Q: Which surface of the target, Immunity protein 74, does this nanobody cover?
Target sequence: MKITGTRSTITFDLENGFLLKAQGELLINKKFVVYKDSMTHWEPPHENLPITPREIDNIINMAKKMESDQTIQLDFI
Starting nanobody: EVQLQASGGGLVQAGGSLRLSCAASRSISSFDLAGWYRQAPGKQRELVASINTAGETYYPDSVKGRFAISRDNAENTVYLQMNSLKPEDTAVYYCNTLEGVFKEFWGQGTQVTVSS

Backbone model:
């Protein structure tokens, strides 16, 4: 999985053609807050496919495992 | 691609001051966050200062009031002023910048040694 973003957005690229874009915020202490209720839609061309709670949990778990290799800490709220 | 050049380290006595510089190969005005880290032998790298594009700053309690981060967009340089230095501040100091938040660029380290 690859993670990209801006000061207010984060994109989870599952590297299988599926991307999830969520809202967030870069904090000054080098934490990035991700708003879980914004994890609602696949990016095109899969925008009409549902996202299950299990898929959301899997994305969160993968992202937290990647956090140990980066200096930015993710906080899902 | 961004290249960062850290400089200004050296040997200093306790209570002394040093100013570190981090020169960037291109404009720093668009970086989301710039920061200084330090790593002592056998320890994890730790954040000691950060500054955003609005000029807001962060310091952990271990250096708050003694260290000051600043940026000069015209010179593409980030500074760390270190005052009232203690032997515990002895470490290799690294600067970094964030572009697009999750794209980090690192400078080579500069050694700071504080003798008692």
């Amino acid at each position: 999985m690859k993670i990209t973003g801006t000061r207010s957005t984060i994109t989870f690229d599952l590297e299988n053609g599926f991307l999830l874009k969520a809202q967030g915020e870069l904090l000054i202490n080098k934490k990035f807050v991700v708003y879980k209720d914004s994890m609602t839609h696949w990016e095109p061309p899969h925008e009409n496919l549902p996202i299950t709670p299990r898929e959301i949990d899997n994305i969160i778990n993968m992202a937290k495992k990647m956090e140990s290799d980066q200096t930015i800490q993710l906080d899902f709220i | 691609e961004v290249q960062l050049q850290a400089s200004g380290g050296g040997l200093v006595q306790a209570g002394g001051s040093l100013r570190l510089s981090c020169a960037a190969s291109r404009s720093i005005s668009s970086f989301d966050l710039a920061g200084w880290y330090r790593q002592a032998p056998g320890k994890q790298r730790e954040l000691v200062a950060s500054i955003n594009t609005a000029g807001e700053t962060y310091y952990p309690d271990s250096v708050k009031g003694r260290f000051a981060i600043s940026r000069d967009n015209a010179e593409n340089t980030v500074y760390l002023q270190m005052n009232s230095l203690k032997p515990e501040d002895t470490a290799v100091y690294y600067c970094n910048t964030l572009e697009g938040v999750f794209k980090e660029f690192w400078g080579q380290g500069t050694q700071v040694t504080v003798s008692s």

A: It covers several strands and their adjoining loops. The target offers a largely hydrophobic patch around Ile3, Ile10, Phe32 and Ile72, a stretch from Leu26 to Lys30, and positive charges at Arg7 and Lys30. The nanobody meets these with all three CDR loops and some framework residues. Numbering runs sequentially along each chain, without an antibody scheme. Every structure here is computed, as is every verdict on whether a change helps binding, hurts it or leaves it alone. Each variant is compared with the template, the best design so far.

Q: What do Ser29Ala and Glu104Asp do to the nanobody?

A: The variant ranks level with the template, so neither is kept. Position 29 in CDR1 makes no lasting contact as either residue. In CDR3, the shorter Asp104 loses the glutamate's packing against the target's Thr71, but retains the hydrogen bond to it and the salt bridge with Lys30. Either acid apparently reaches the lysine.

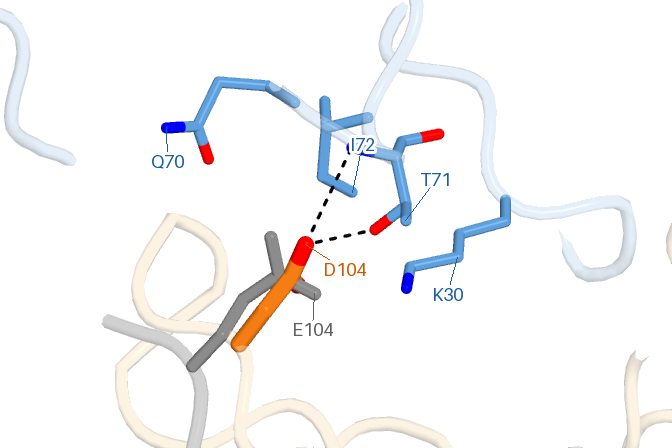
Glu104Asp near the target's Lys30 and Thr71, with the old side chain gray, the new one orange and target residues blue. These views use one predicted model apiece and draw its polar contacts as dashes; the text follows the consensus of the predictions, so the two can differ.

Q: What about Leu33Asn with Thr57His?

A: This pair scores far below the template. Leu33 in CDR1 rests against the target's Ile28 and Lys30, while Thr57 in CDR2 only grazes Ile28. The variant has no reliable placement on the target. Losing a hydrophobic contact is a plausible cause, though the two changes are not separated here.

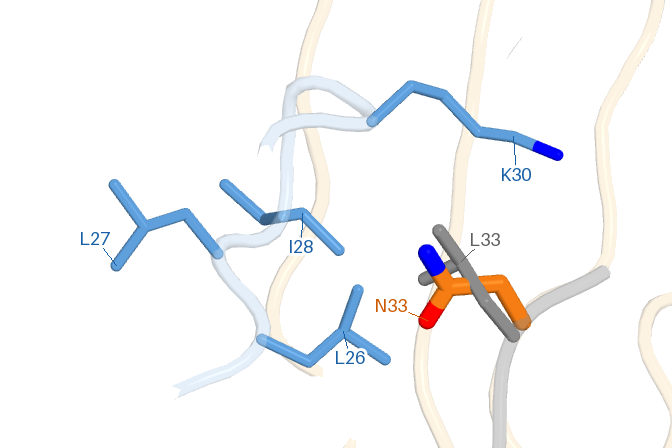
Leu33Asn with the target's Leu26, Ile28 and Lys30.

Q: How does Ile51Lys fare?

A: Predicted binding is essentially unchanged, and the template stays. This CDR2 position just brushes the target's Ile28 as either residue, which may be why it accepts a charge. The binder's Val101 also loses contact with the target's Arg7, at no evident cost.

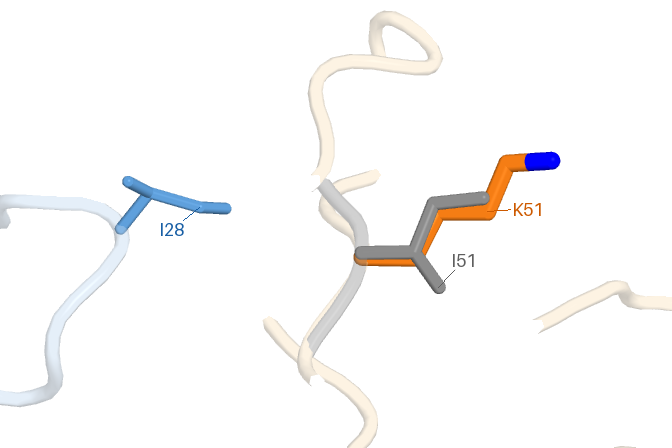
Ile51Lys beside the target's Ile28.

Q: And Asp32Trp together with Asn96Lys?

A: They are predicted to diminish binding. Asp32 in CDR1 forms a salt bridge with the target's Arg7, which tryptophan cannot do. Asn96 in CDR3 lies at the edge of the target's Lys30, where another lysine could be repelled. Either might be responsible, and the variant's pose is too uncertain to tell.

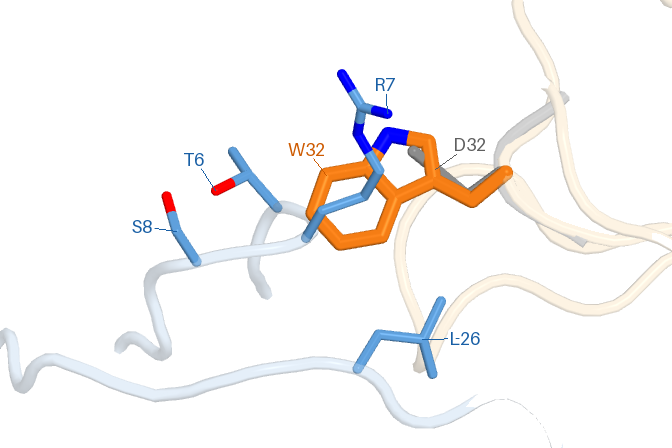
Asp32Trp, overlaid on the template's pose, near the target's Arg7 and Leu26.

Q: What happens with Tyr58Thr and Phe102Trp?

A: The variant ranks lower. Tyr58 in CDR2 lies against the target's Ile28 and Asn29. Phe102 in CDR3 nestles among the target's Ile3, Thr4, Gly5, Ile10, Phe32, Ile72 and Leu74. Threonine offers less surface and tryptophan may crowd the patch, but no dependable pose emerges to test either idea.

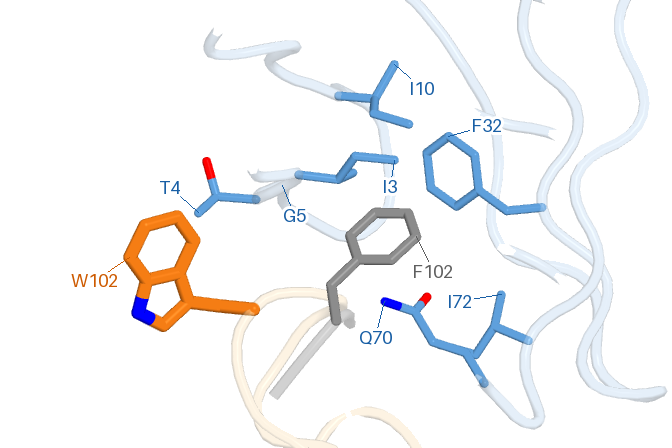
Phe102Trp, overlaid on the template's pose, among the target's Ile3, Ile10, Phe32 and Ile72.

Q: How do Asp32Glu and Asn96His compare?

A: They score below the template, with no trustworthy pose. Glutamate preserves the charge facing the target's Arg7 but reaches farther, and histidine adds bulk near the target's Lys30. Keeping an acid at position 32 is not enough in this pairing, though the fault could lie with His96.

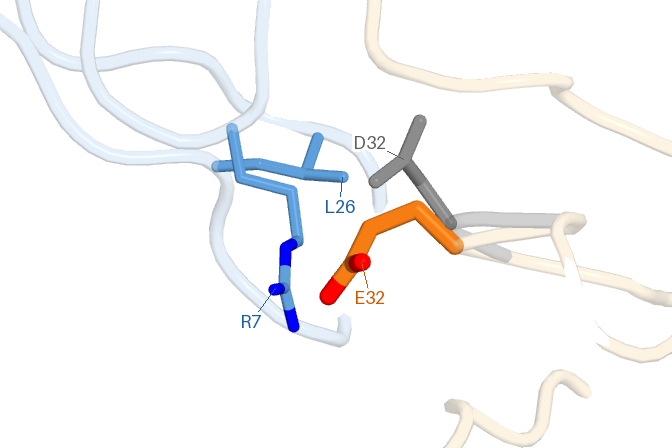
Asp32Glu, overlaid on the template's pose, with the target's Arg7 and Leu26.

Q: What does Phe102Leu do alone?

A: It is predicted to diminish binding, and the model cannot place the variant with confidence. Leucine is hydrophobic too, but branched where phenylalanine is flat. Its shape may suit the target's patch around Ile3, Ile10 and Ile72 less well.

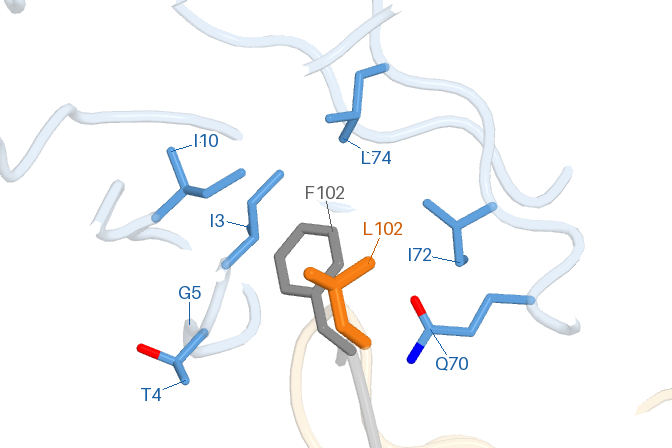
Phe102Leu facing the target's Ile3, Ile10, Ile72 and Leu74.

Q: What comes of Glu56Thr?

A: The ranking holds steady, and the change is not carried forward. Both residues only skim the target's Ile28 from CDR2, so this charge seems to contribute little.

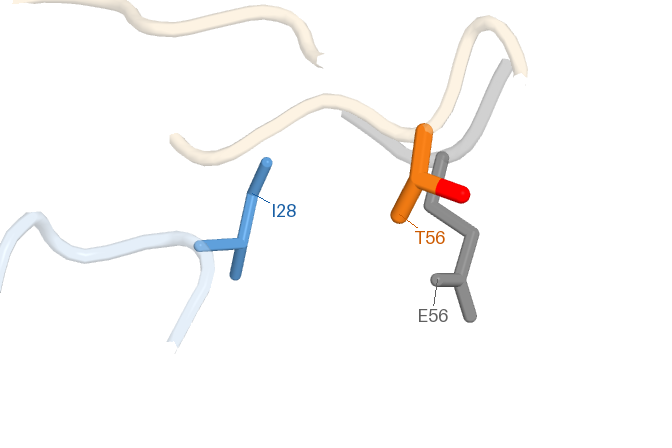
Glu56Thr next to the target's Ile28.

Q: And Phe102Gly?

A: It scores about the same as the template, which keeps Phe102. Glycine gives up the ring's contacts, leaving only a faint touch on the target's Ile3. The binder's Leu98 shifts from the target's Lys30 to Leu26, and Val101 loses Thr6 and Arg7. The contacts do not explain why glycine is tolerated when leucine is not. Perhaps a flexible loop can resettle, whereas an ill-fitting side chain gets in the way.

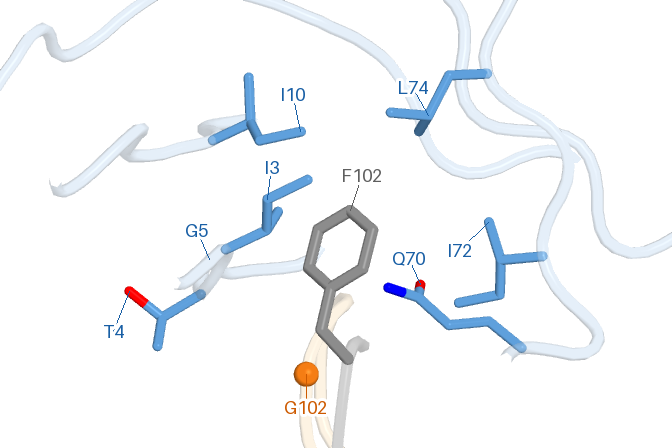
Phe102Gly with the target's Ile3, Ile10, Ile72 and Leu74.

Q: How does Leu33Ser rank?

A: Far lower than the template, and without a credible pose. This change stands alone, so it shows that position 33 matters. Serine and asparagine are both polar, and presumably neither replaces leucine's hydrophobic fit against the target's Ile28 and the carbon chain of Lys30.

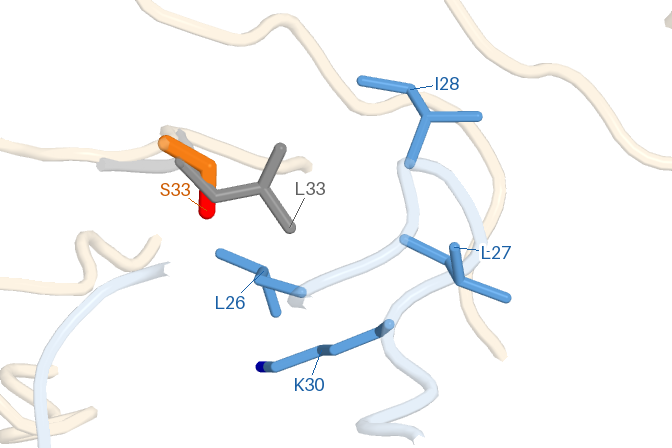
Leu33Ser, overlaid on the template's pose, with the target's Leu26, Ile28 and Lys30.

Q: What is the effect of Ser50Met with Val101Thr?

A: The pair is predicted to boost binding and becomes the template. In CDR2, Ser50's hydrogen bond to the backbone of the target's Ile28 gives way to methionine packing against Ile28 and Lys30. In CDR3, threonine is close to valine in shape and still contacts the target's Thr6, Leu26 and Phe32, but it now hydrogen bonds to the backbone of Arg7.

Elsewhere, the binder's Leu33 gains the target's Leu26, while Thr53 loses its hydrogen bond to Arg7, Leu98 loses Ile72, and Phe102 loses Leu74. Both the added hydrophobic surface and the new backbone bond could help, and neither can be credited alone.

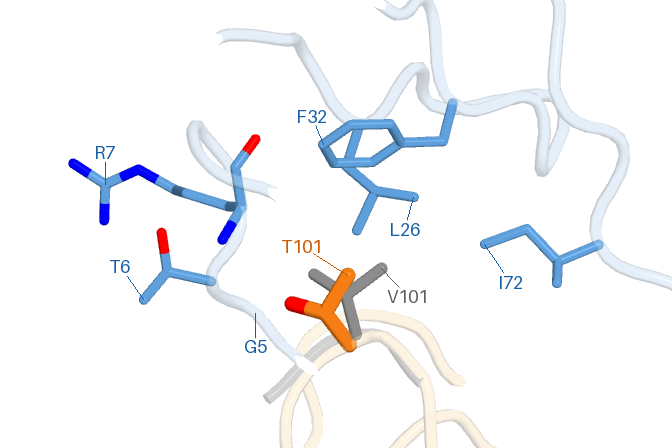
Val101Thr among the target's Thr6, Arg7, Leu26 and Phe32.

Q: What does Gly100Asp do on this template?

A: It ranks higher and is carried forward. This CDR3 position hardly reaches the target's Gly5 before or after, though the binder's Asp32 gains contact with the target's Leu26. Direct contacts offer little explanation. Aspartate might restrain the loop, or add favorable charge near a positive surface.

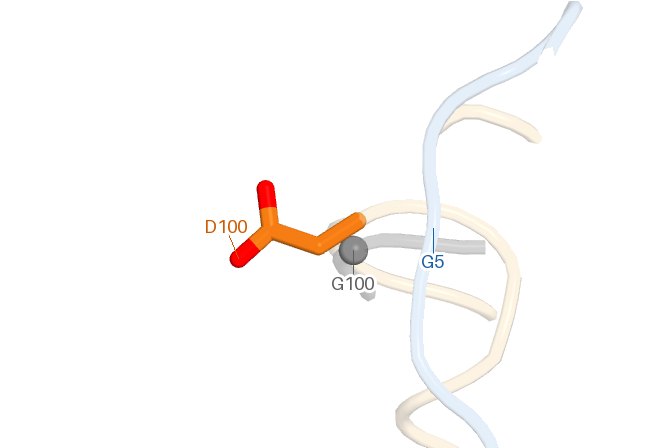
Gly100Asp near the target's Gly5.

Q: And Ala54Asp combined with Glu104Asp?

A: This variant scores above the template and replaces it. Position 54 in CDR2 has no persistent contact either way. Asp104 keeps the salt bridge with the target's Lys30, and the binder's Leu98 picks up the target's Leu26. Glu104Asp was part of a neutral pair earlier, but both its partner and the template differ now, so the gain cannot be assigned to either change.

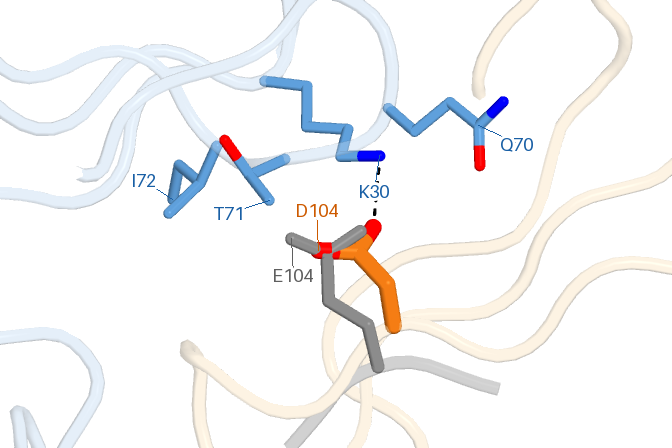
Glu104Asp with the target's Lys30, Gln70 and Thr71.

Q: What about Asp32Gln and Asn52Ile?

A: Predicted binding diminishes sharply, and the pose becomes uncertain. Asp32 touches the target's Leu26 and pairs with Arg7, a salt bridge that neutral glutamine cannot form. Asn52 in CDR2 sits against the target's Ile28, where branched isoleucine may fit badly. Both could contribute.

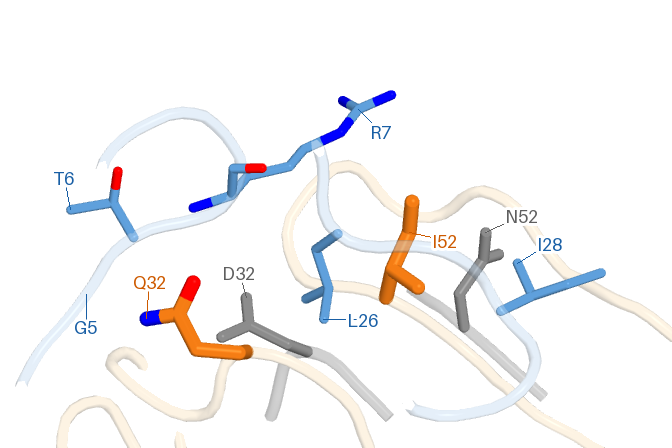
Asp32Gln and Asn52Ile with the target's Arg7, Leu26 and Ile28.

Q: How do Thr57Ile and Tyr58Leu fare?

A: They rank lower than the template. Ile57 loses threonine's marginal contact with the target's Ile28, while Leu58 still meets Ile28 and Asn29. The binder's Thr53 regains its hydrogen bond to the target's Arg7, but Leu47 loses Asn29 and Leu98 loses Leu26. Leucine may cover this stretch less well than an aromatic ring, although Ile57 could share the blame.

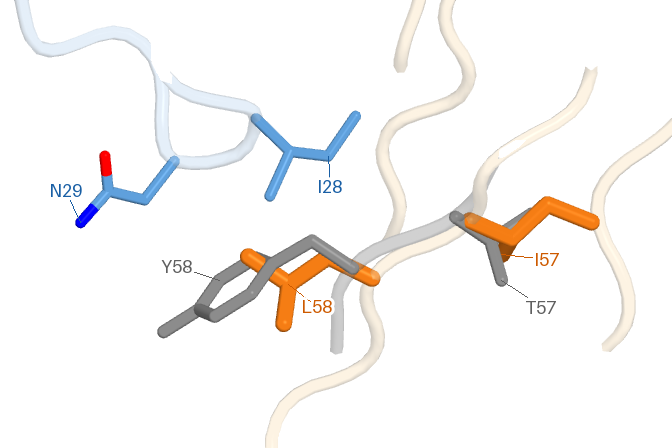
Tyr58Leu and Thr57Ile by the target's Ile28 and Asn29.

Q: What happens with Tyr58Ile and Asp104Pro?

A: The variant scores far below the template, and its placement is unreliable. Isoleucine removes the ring lying on the target's Ile28 and Asn29. Proline removes the acid paired with the target's Lys30 and may distort CDR3. Their separate effects are unknown.

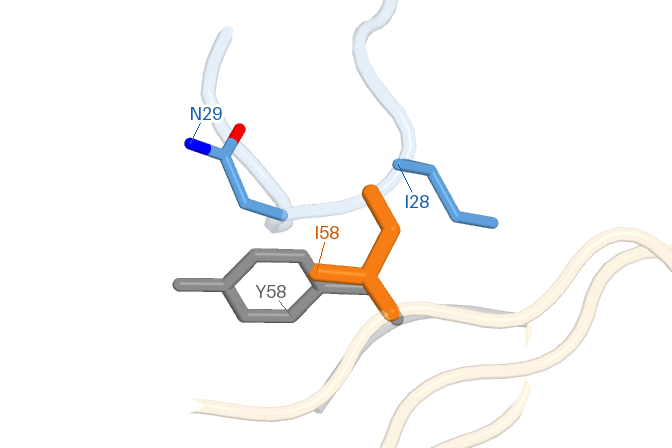
Tyr58Ile, overlaid on the template's pose, with the target's Ile28 and Asn29.

Q: Which design ranks highest overall?

A: The one carrying Ser50Met, Ala54Asp, Gly100Asp, Val101Thr and Glu104Asp. It ranks far above the starting nanobody, with moderate confidence in its predicted interface.
Final sequence: EVQLQASGGGLVQAGGSLRLSCAASRSISSFDLAGWYRQAPGKQRELVAMINTDGETYYPDSVKGRFAISRDNAENTVYLQMNSLKPEDTAVYYCNTLEDTFKDFWGQGTQVTVSS

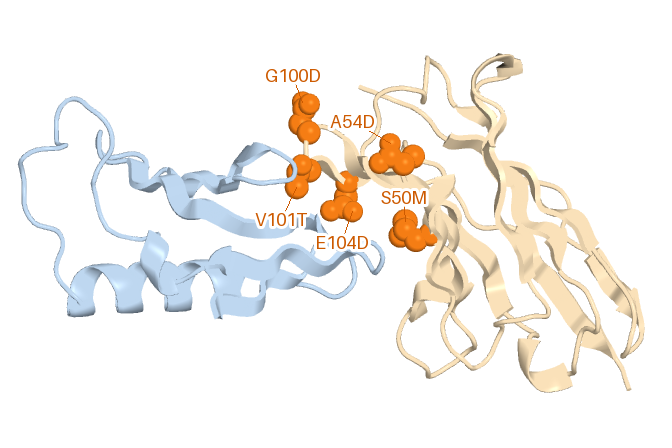
The whole final complex, with the target pale blue, the binder pale orange and side chains that differ from the start as orange spheres.

Q: What does this target want from a binder?

A: The predictions favor hydrophobic cover for the target's Leu26, Ile28 and Lys30, with acids facing its positive charges. The binder's Leu33 has the clearest support, and Met50 and Leu98 add to that cover. Asp32 pairs with the target's Arg7, and either acid at binder position 104 pairs with Lys30, which in the final model also takes a hydrogen bond from the binder's Asn96.

Small, polar Thr101 suits the backbone at the target's Thr6 and Arg7, and Tyr58 suits Ile28 and Asn29. Phe102 occupies the hydrophobic patch, though glycine there scores similarly. Asp100 is favored despite scant contact, while Asp54, Met50 and Thr101 are supported only as parts of pairs.

The predictions argue against small polar residues at binder position 33 and leucine at 102. They also disfavor replacing Asp32, Asn52, Tyr58 or Asn96, or putting tryptophan at 102 or proline at 104, though that evidence comes entirely from combined changes.